Scientist: Let's start with the surface the binder covers. The target is a glycosyltransferase from Segatella copri, and the face in question is greasy: strands rich in phenylalanine, flanked by loops that add leucine, methionine and more phenylalanine, with a few charged residues among them. The binder is a nanobody. These are the starting sequences.

Target: MEKKKEEVTELTDYKWFCFNGEPFMMYVSHDNAEHATTDFFDMNYNRLPLRMKDPNSDNPPAKPKEFEEMREYAKVLSRHIPFLRVDFYVISHKVYFGELTFFHNAGFCKVKPDKWNIKLGKLVKL
Starting binder: QVQLVESGGGLVQPGGSLRLSCVDSRSTSYSLLSNWYRQAPGKERELVAALFGNVLTNYADSVKGRFTISRDNAKNTVYLQMRDLKPEDTAVYYCNLIEDPDGRPLPWGQGTQVTVSS

Here is the predicted structure of the unmutated complex.
Amino acid sequence: MEKKKEEVTELTDYKWFCFNGEPFMMYVSHDNAEHATTDFFDMNYNRLPLRMKDPNSDNPPAKPKEFEEMREYAKVLSRHIPFLRVDFYVISHKVYFGELTFFHNAGFCKVKPDKWNIKLGKLVKL
Amino acid sequence: QVQLVESGGGLVQPGGSLRLSCVDSRSTSYSLLSNWYRQAPGKERELVAALFGNVLTNYADSVKGRFTISRDNAKNTVYLQMRDLKPEDTAVYYCNLIEDPDGRPLPWGQGTQVTVSS
């Protein structure tokens, strides 16, 4: 089996909850074949006492270098939206927009970018 | 099999109080996100209150100071305490409990009617 091309880059999925232009929490999941963990962080990167189905990690991920960049994108994307989750992927230190989930209607509406506009920078300039 | 059951609605005079309850029939003792919504006739369903675990709350501007969302983990029940009710609060109220925000959303329940009228 060839070395996974996407796995040799540090692909990490960061999910940001926002109220009307105000990001307030980010979470990160780690999954190996038999064990998944999820950790929640405030905007100062302090771990919050929150849990989903998966337990918190004994070794939570370090603050990504792209944290403040993602935070600024989340502010822009969530402006005027009552309750939004913004998903970002970080691949080789570049931030890509993944998905928007609208929680003011319980997540029934999700938006993914056009595959031609996968880099968030293009969306923010508009 | 997941079923959301809202209760506690009714007819109340302006200035009155009601406490709504939301129960999920699943066996889980924890939901990450617990939300209350409402829908008035002819209007879109709107978010009223959101609760993350026991940590963070947010409220629609129209209900701040009058409504309080809370959770009793032992009963796996989420509450919406409504005080100083106004005619514009008249609506069907719905909850939605989210254990996994990455999964599919739960179907809406039947809701519970709140009517504020003199």

Colleague: Residues are numbered straight along each chain. Everything we say about structure or binding is computed; none of it has been measured. In the starting model, the binder's L32, L33 and F52 lie on the greasy patch, while its D102 forms a salt bridge with the target's K15 and R85. That design is our first template, and a variant replaces it only if it is predicted to bind better.

Scientist: Take L33I, in CDR1. Is that variant a stronger or weaker binder than the template?

Colleague: Neither; it is predicted to be about on par, so the template stays. L33 packs against the target's F83 and F103, whereas I33 packs against F17 and F83. Both side chains are greasy and similar in size, which probably explains the small effect.

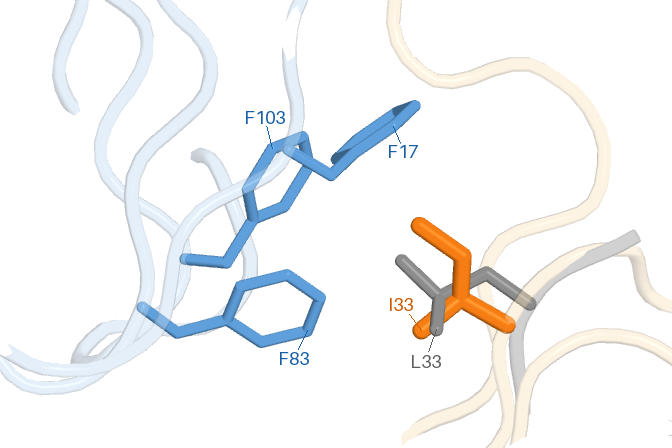
Close-up of L33I, with the old side chain in gray, the new one in orange and the target's F17, F83 and F103 in blue. In every panel, a dashed line is a polar contact in that particular model; only those that persist from model to model count as bonds in the text.

Scientist: Now G103D, which puts an acid in CDR3. If that variant were built, would it beat the template?

Colleague: Most likely, yes; it is predicted to bind better, and D103 is carried forward. The direct contacts are thin, though. G103 only brushes the target's K110, and D103 only brushes K53. Nearby, D100 gains packing on M52, while P101 loses a backbone hydrogen bond to R85. A negative charge near a lysine may help, but the contacts don't settle it.

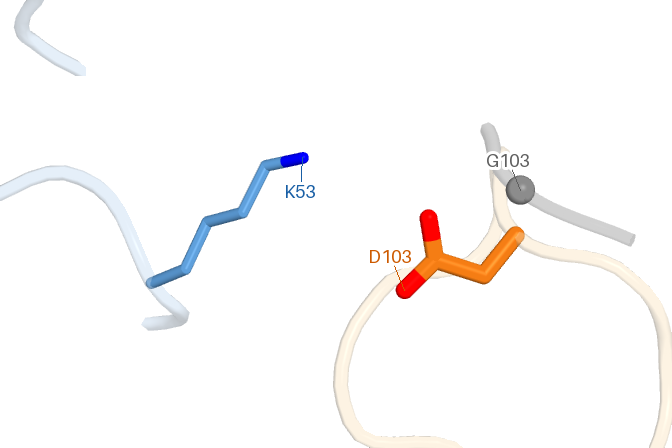
Close-up of G103D with the target's K53.

Scientist: Next, a pair: V55Y in CDR2 with D102L in CDR3. Does it leave the binder binding better or worse than the template?

Colleague: Worse, by prediction, so the template is unchanged. V55 packs on the target's P49 and L50, but Y55 only grazes L50. D102 has a salt bridge with R85, and L102 has no charge with which to keep it. That loss is a plausible cause, but the two edits came together and can't be separated here.

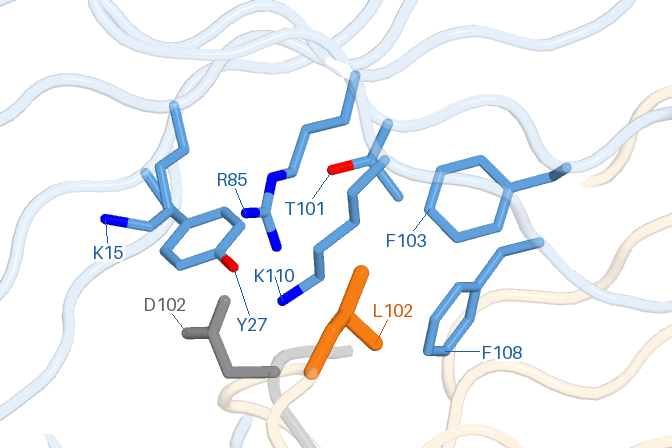
Close-up of D102L, with the target's K15, R85, F103 and K110 among the residues drawn.

Scientist: What about N58D, at the edge of CDR2? It swaps a neutral side chain for a charged one of similar size. Would it strengthen the grip?

Colleague: No, it is predicted to weaken the grip badly, and the template stays. Both N58 and D58 pack on the target's F19, so the contact itself survives. The pose shifts around it, however: Y37 loses its hydrogen bond to the backbone of F103, and L47 comes away from F83 and H104. My inference is that a negative charge is poorly suited to sitting against a phenylalanine.

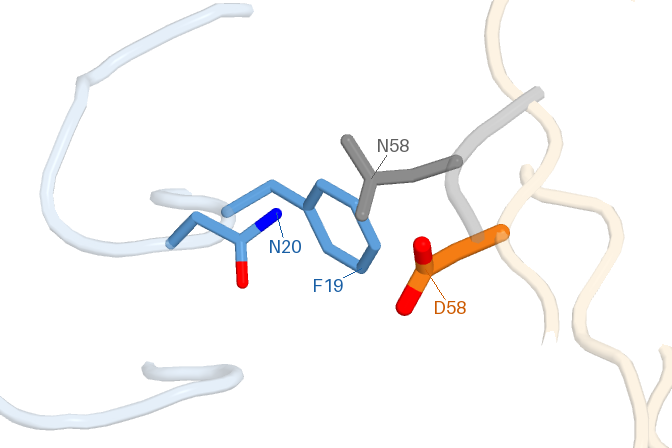
Close-up of N58D with the target's F19 and N20.

Scientist: Then P105E with L106S, side by side late in CDR3. What is the predicted effect on complex formation?

Colleague: It is predicted to be unaffected, so the template stands. P105 packs on the target's A106, G107 and F108, and L106 just touches F108; neither E105 nor S106 holds a steady contact. Elsewhere I98 gains packing on F108 and P101 gains a backbone hydrogen bond to K110, while Y37 loses its hydrogen bond to the backbone of A106. Those gains may offset the losses.

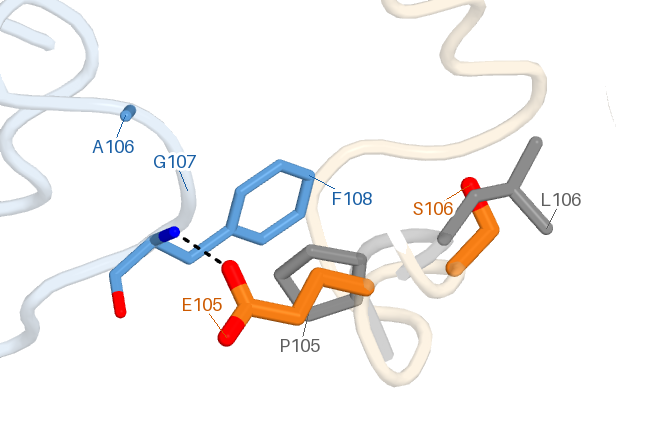
Close-up of P105E and L106S with the target's A106, G107 and F108.

Scientist: L33V and I98P together: one trims a CDR1 side chain, the other puts a proline in CDR3. Stronger or weaker than the template?

Colleague: Much weaker, as predicted, and the template is kept. L33 packs on the target's F83 and F103, and I98 on F103. With both edits the model no longer settles on a reliable placement, so there are no new contacts to interpret. Nor can we say which edit does the harm.

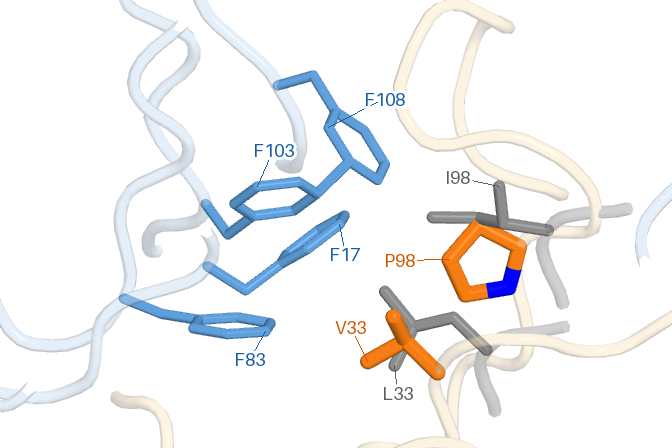
Close-up of L33V and I98P with the target's F17, F83, F103 and F108.

Scientist: F52L with D100G, then, in CDR2 and CDR3. Would this variant, if built, beat the template?

Colleague: Probably not; it is predicted to fall far short, and the template holds. F52 packs on the target's F17, F24, M25, L50 and F83, and D100 packs on M52. The variant gives no trustworthy pose. Leucine is smaller than phenylalanine and not aromatic, so it may fill this patch less well, but D100G could share the blame.

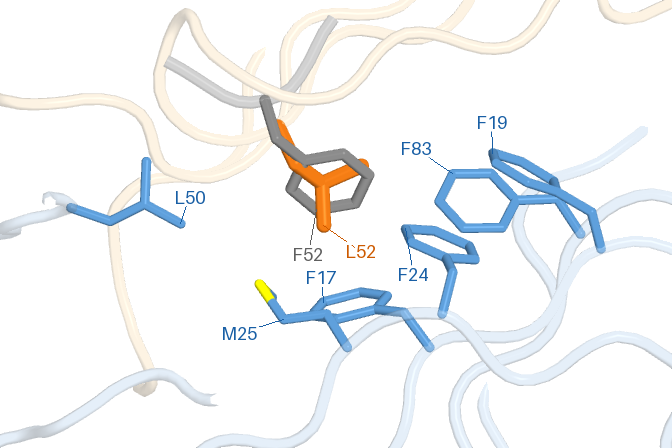
Close-up of F52L with the target's F17, F19, F24, M25, L50 and F83.

Scientist: Here N58D returns, this time with P105E. Better or worse than the template?

Colleague: Far worse, the prediction says, so nothing is carried forward. N58 packs on the target's F19 and P105 on A106, G107 and F108, but the variant's own placement is too uncertain to read. N58D alone already has a prediction this poor, so it may be enough to account for the result.

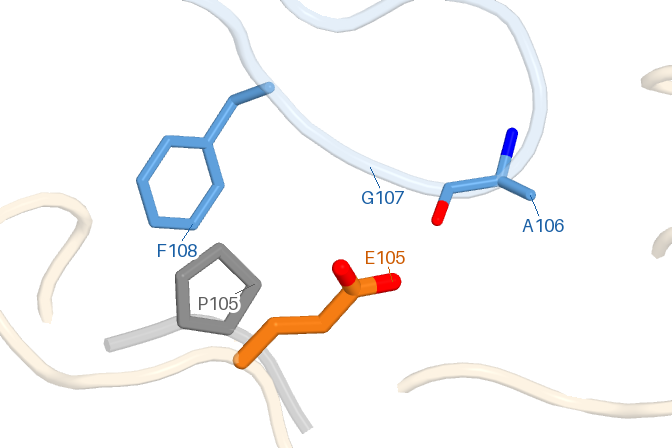
Close-up of P105E with the target's A106, G107 and F108.

Scientist: And N58S with N96F? That is a small neutral residue in CDR2 and a large aromatic one at the start of CDR3. Would the pair strengthen the grip?

Colleague: No, the grip is predicted to be much weaker, and the template stays. S58 still packs on the target's F19, as N58 does. N96 packs on A106, but F96 finds no steady partner. Y37 also loses its packing on A106 and its hydrogen bond to that residue's backbone. The bulk of F96 may be hard to accommodate, though N58S can't be cleared.

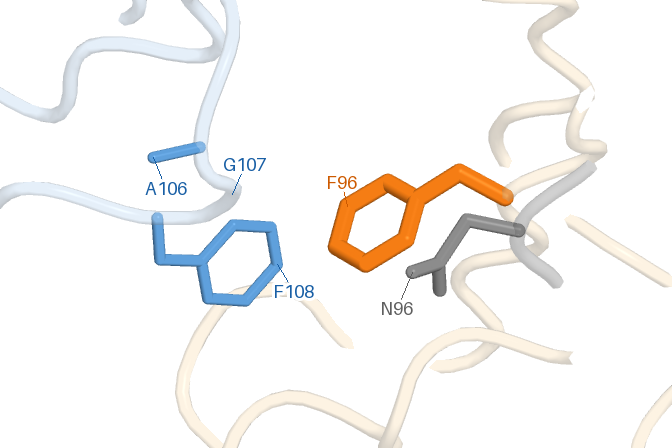
Close-up of N96F with the target's A106, G107 and F108.

Scientist: P105D by itself, in CDR3. What does it do to complex formation?

Colleague: It is predicted to make little difference, so the template remains. P105 packs on the target's A106, G107 and F108, while D105 holds no steady contact. Y37 and N96 also lose their packing on A106, but R45 gains packing there and I98 gains packing on F108. The proline's contacts look dispensable, perhaps because neighbours make up for them.

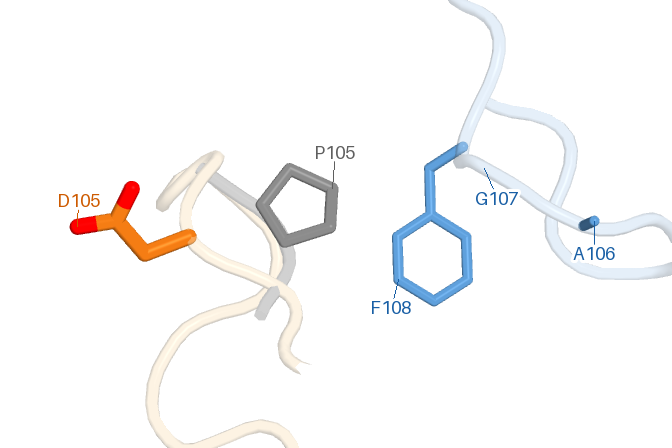
Close-up of P105D with the target's A106, G107 and F108.

Scientist: S31P in CDR1 with L106S in CDR3. Is this variant a stronger or weaker binder than the template?

Colleague: Stronger, by prediction, so P31 and S106 join D103 in the template. Neither edit makes much contact itself: position 31 has no steady partner before or after, and position 106 merely touches the target's F108 both times. The changes are nearby, where L32 gains F17, L56 gains L48 and V55 loses P49. Proline may stiffen the CDR1 loop, but the contacts don't show which edit helps.

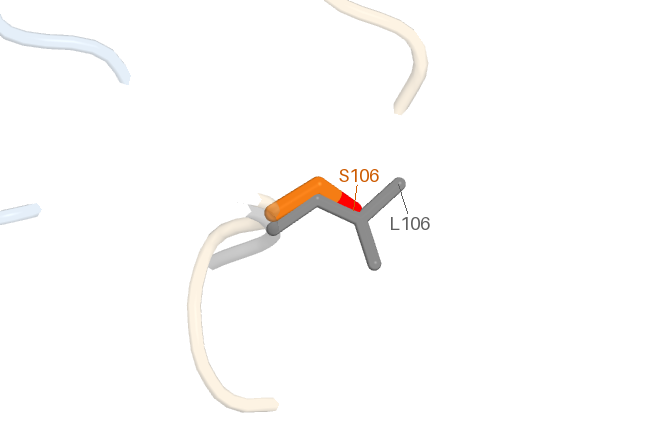
Close-up of L106S, with no target residue near enough to be drawn.

Scientist: On that updated template, L33P with D100G. If built, would it come out ahead?

Colleague: Probably not; it is predicted to be far behind, and the template is kept. L33 packs on the target's F83, but P33 packs on M52 instead. D100 and G100 both make only light contact. Y30 picks up R51, M52 and K53, while L32 loses F17 and F40. The CDR1 contacts have moved off the phenylalanines, which may be the cost, though the pair leaves the blame unassigned.

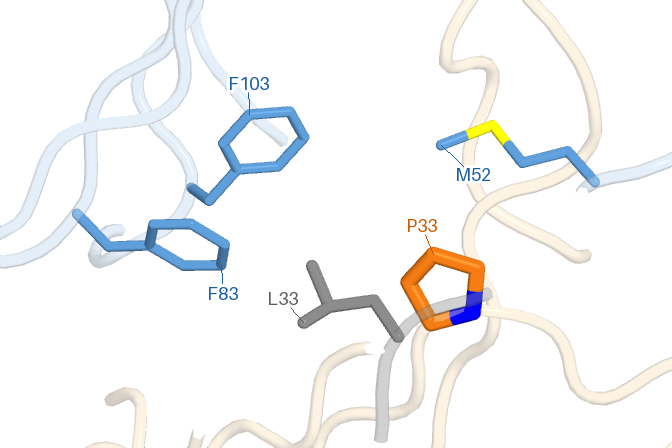
Close-up of L33P with the target's M52, F83 and F103.

Scientist: L33I again, now with P101T in CDR3. Better or worse than the template?

Colleague: Worse, as predicted, so no change. I33 packs on the target's F17 and F83, where L33 has only F83. T101 keeps P101's packing on F17 and F103 and adds hydrogen bonds to Y27 and R85, yet L32 loses F17, F52 loses L50 and L56 loses L48. L33I was neutral alone, albeit on an earlier template, so suspicion falls on P101T. Its new hydrogen bonds evidently don't make up the difference.

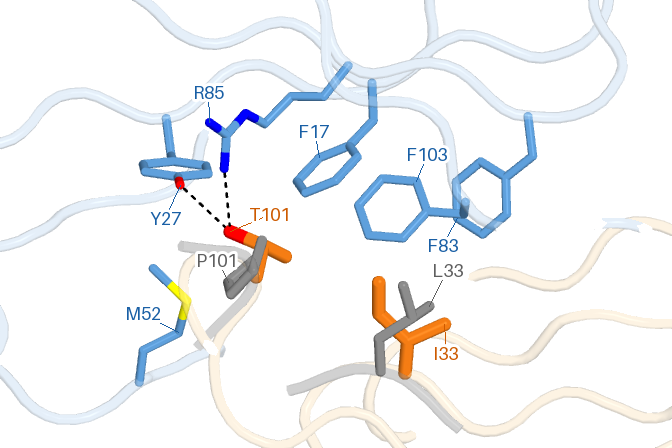
Close-up of P101T and L33I with the target's F17, Y27, R85 and F103 among the residues drawn.

Scientist: L32P in CDR1 with E99S in CDR3. Would that strengthen the hold on the target?

Colleague: No, the hold is predicted to be far weaker, and the template stays. L32 packs on the target's F17, F40 and M52; P32 only skims M52. The binder's E99 and its replacement S99 both make slight contact at most. F52 also loses F19, and P101 loses F103. Losing L32's greasy contacts probably matters, but this pair can't show how much.

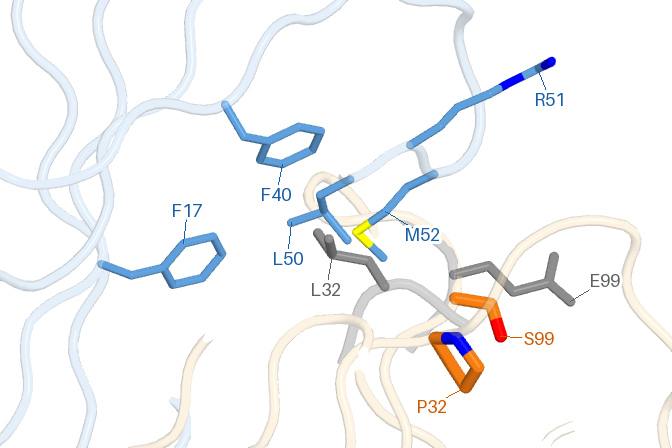
Close-up of L32P and E99S with the target's F17, F40, L50, R51 and M52.

Scientist: So what does E99S do to complex formation alone?

Colleague: Complex formation is predicted to be disfavoured, though less severely than with the pair, so the template is unchanged. The binder's E99 and S99 both barely reach the target's M52, so the direct contact explains little. L32 loses F17 and L56 loses L48. The edit also removes a negative charge, which may matter near the target's lysines, but that is tentative.

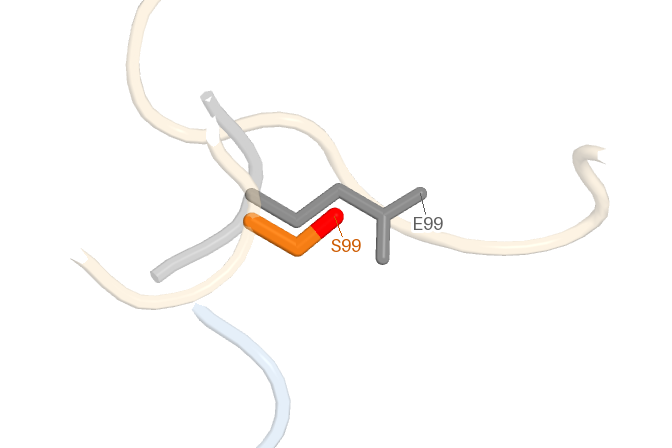
Close-up of E99S, with no target residue near enough to be drawn.

Scientist: And L32Q alone, a polar side chain in CDR1? Stronger or weaker than the template?

Colleague: Far weaker, by prediction; the template stays. L32 packs on the target's F17, F40 and M52. Q32 packs on R51 and M52 and gains a hydrogen bond to the backbone of R51, but gives up both phenylalanines. A polar side chain is probably a poor match for that greasy spot, and one hydrogen bond doesn't appear to compensate.

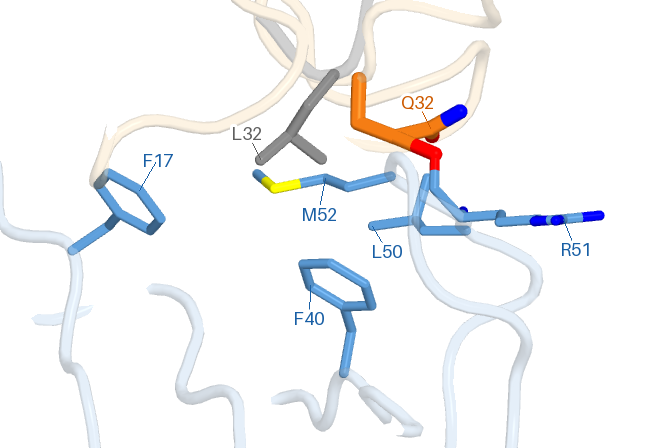
Close-up of L32Q with the target's F17, F40, L50, R51 and M52.

Scientist: T57Y in CDR2 with D102Q in CDR3. Would the variant, once built, beat the template?

Colleague: Probably not; the prediction puts it far short, and the template holds. T57 barely contacts the target's F24, while D102 has a salt bridge with R85 despite lying close to the acidic E99 of the target. The variant has no dependable pose. Glutamine is neutral and can't form that salt bridge, a likely handicap, but T57Y may contribute too.

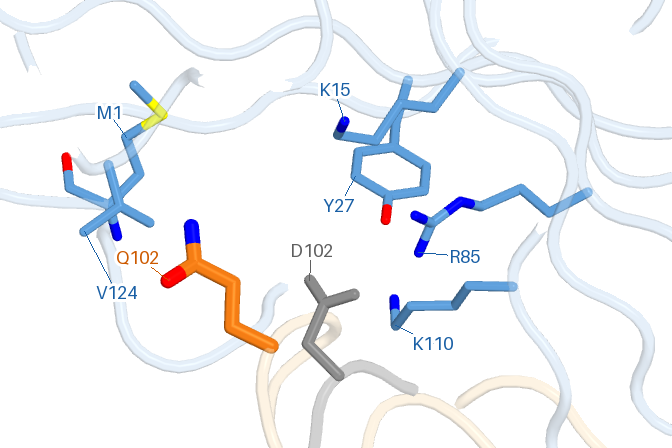
Close-up of D102Q, with the target's K15, Y27, R85 and K110 among the residues drawn.

Scientist: F52L with D102E, then. This one keeps the negative charge in CDR3. Better or worse?

Colleague: Much worse, according to the prediction, so the template is unchanged. L52 keeps the target's F17, F24, M25 and L50 but loses F19 and F83. E102 has salt bridges with K15 and R85, yet lies near the target's acidic D87 and E99. The smaller, non-aromatic side chain at 52 is a reasonable suspect, though D102E isn't cleared.

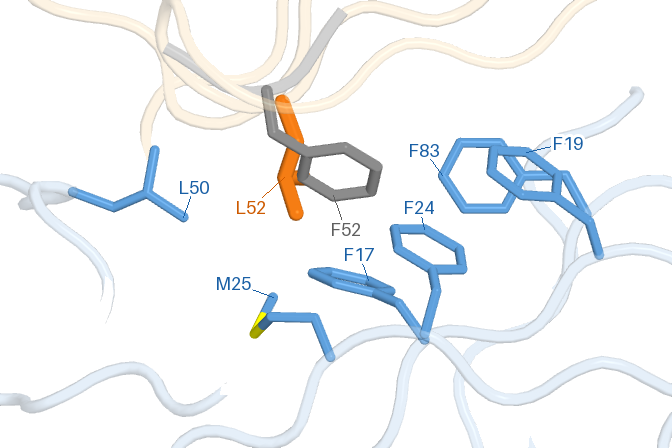
Close-up of F52L with the target's F17, F19, F24, M25, L50 and F83.

Scientist: Which design is the best overall, then?

Colleague: The template as it stands: the starting binder plus S31P, G103D and L106S. It is predicted to bind far better than the start, with moderate confidence in the modelled interface. Whether it binds in reality is unknown.

Final binder: QVQLVESGGGLVQPGGSLRLSCVDSRSTSYPLLSNWYRQAPGKERELVAALFGNVLTNYADSVKGRFTISRDNAKNTVYLQMRDLKPEDTAVYYCNLIEDPDDRPSPWGQGTQVTVSS

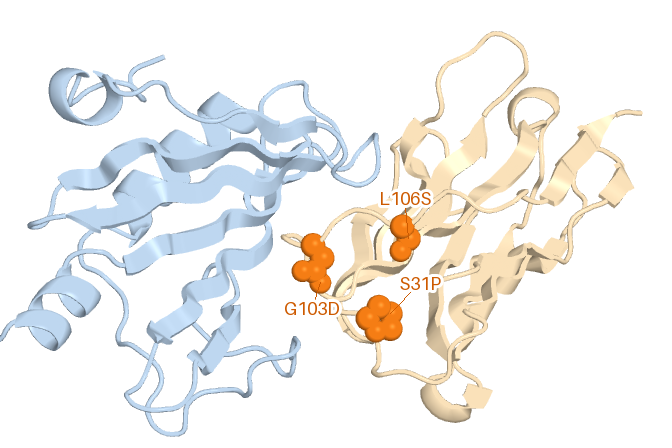
The whole final complex, with the target in pale blue, the binder in pale orange and the side chains that differ from the start as orange spheres.

Scientist: What does this target want from a binder?

Colleague: Above all, the predictions favor greasy side chains on the phenylalanine patch. Position 32 should stay greasy: L32Q alone is costly, and L32P fails in a pair. At 33, leucine and isoleucine look interchangeable when changed alone, while valine and proline appear only in failing pairs. Keep the large aromatic F52, since both variants with leucine there do badly, though each carried a second edit.

Scientist: And the polar and charged positions?

Colleague: Keep 58 neutral. N58D fails alone, and N58S is unresolved because it came with N96F. At 102, retain aspartate facing the target's R85: leucine, glutamine and even glutamate all appear in losing pairs, so the case is suggestive rather than proven. Keep the binder's E99 as well, since E99S alone is predicted to hurt. An acid at 103 is favored.

Scientist: Where is there room to change things?

Colleague: Position 105 looks tolerant, as P105D alone is neutral. S31P and L106S are favored together, with their separate shares unknown. Be wary of P101T, and of changes at I98 and D100, which appear only in losing pairs. The main things to avoid are a charge against F19, a polar side chain facing F17 and F40, and trading greasy packing for a lone hydrogen bond.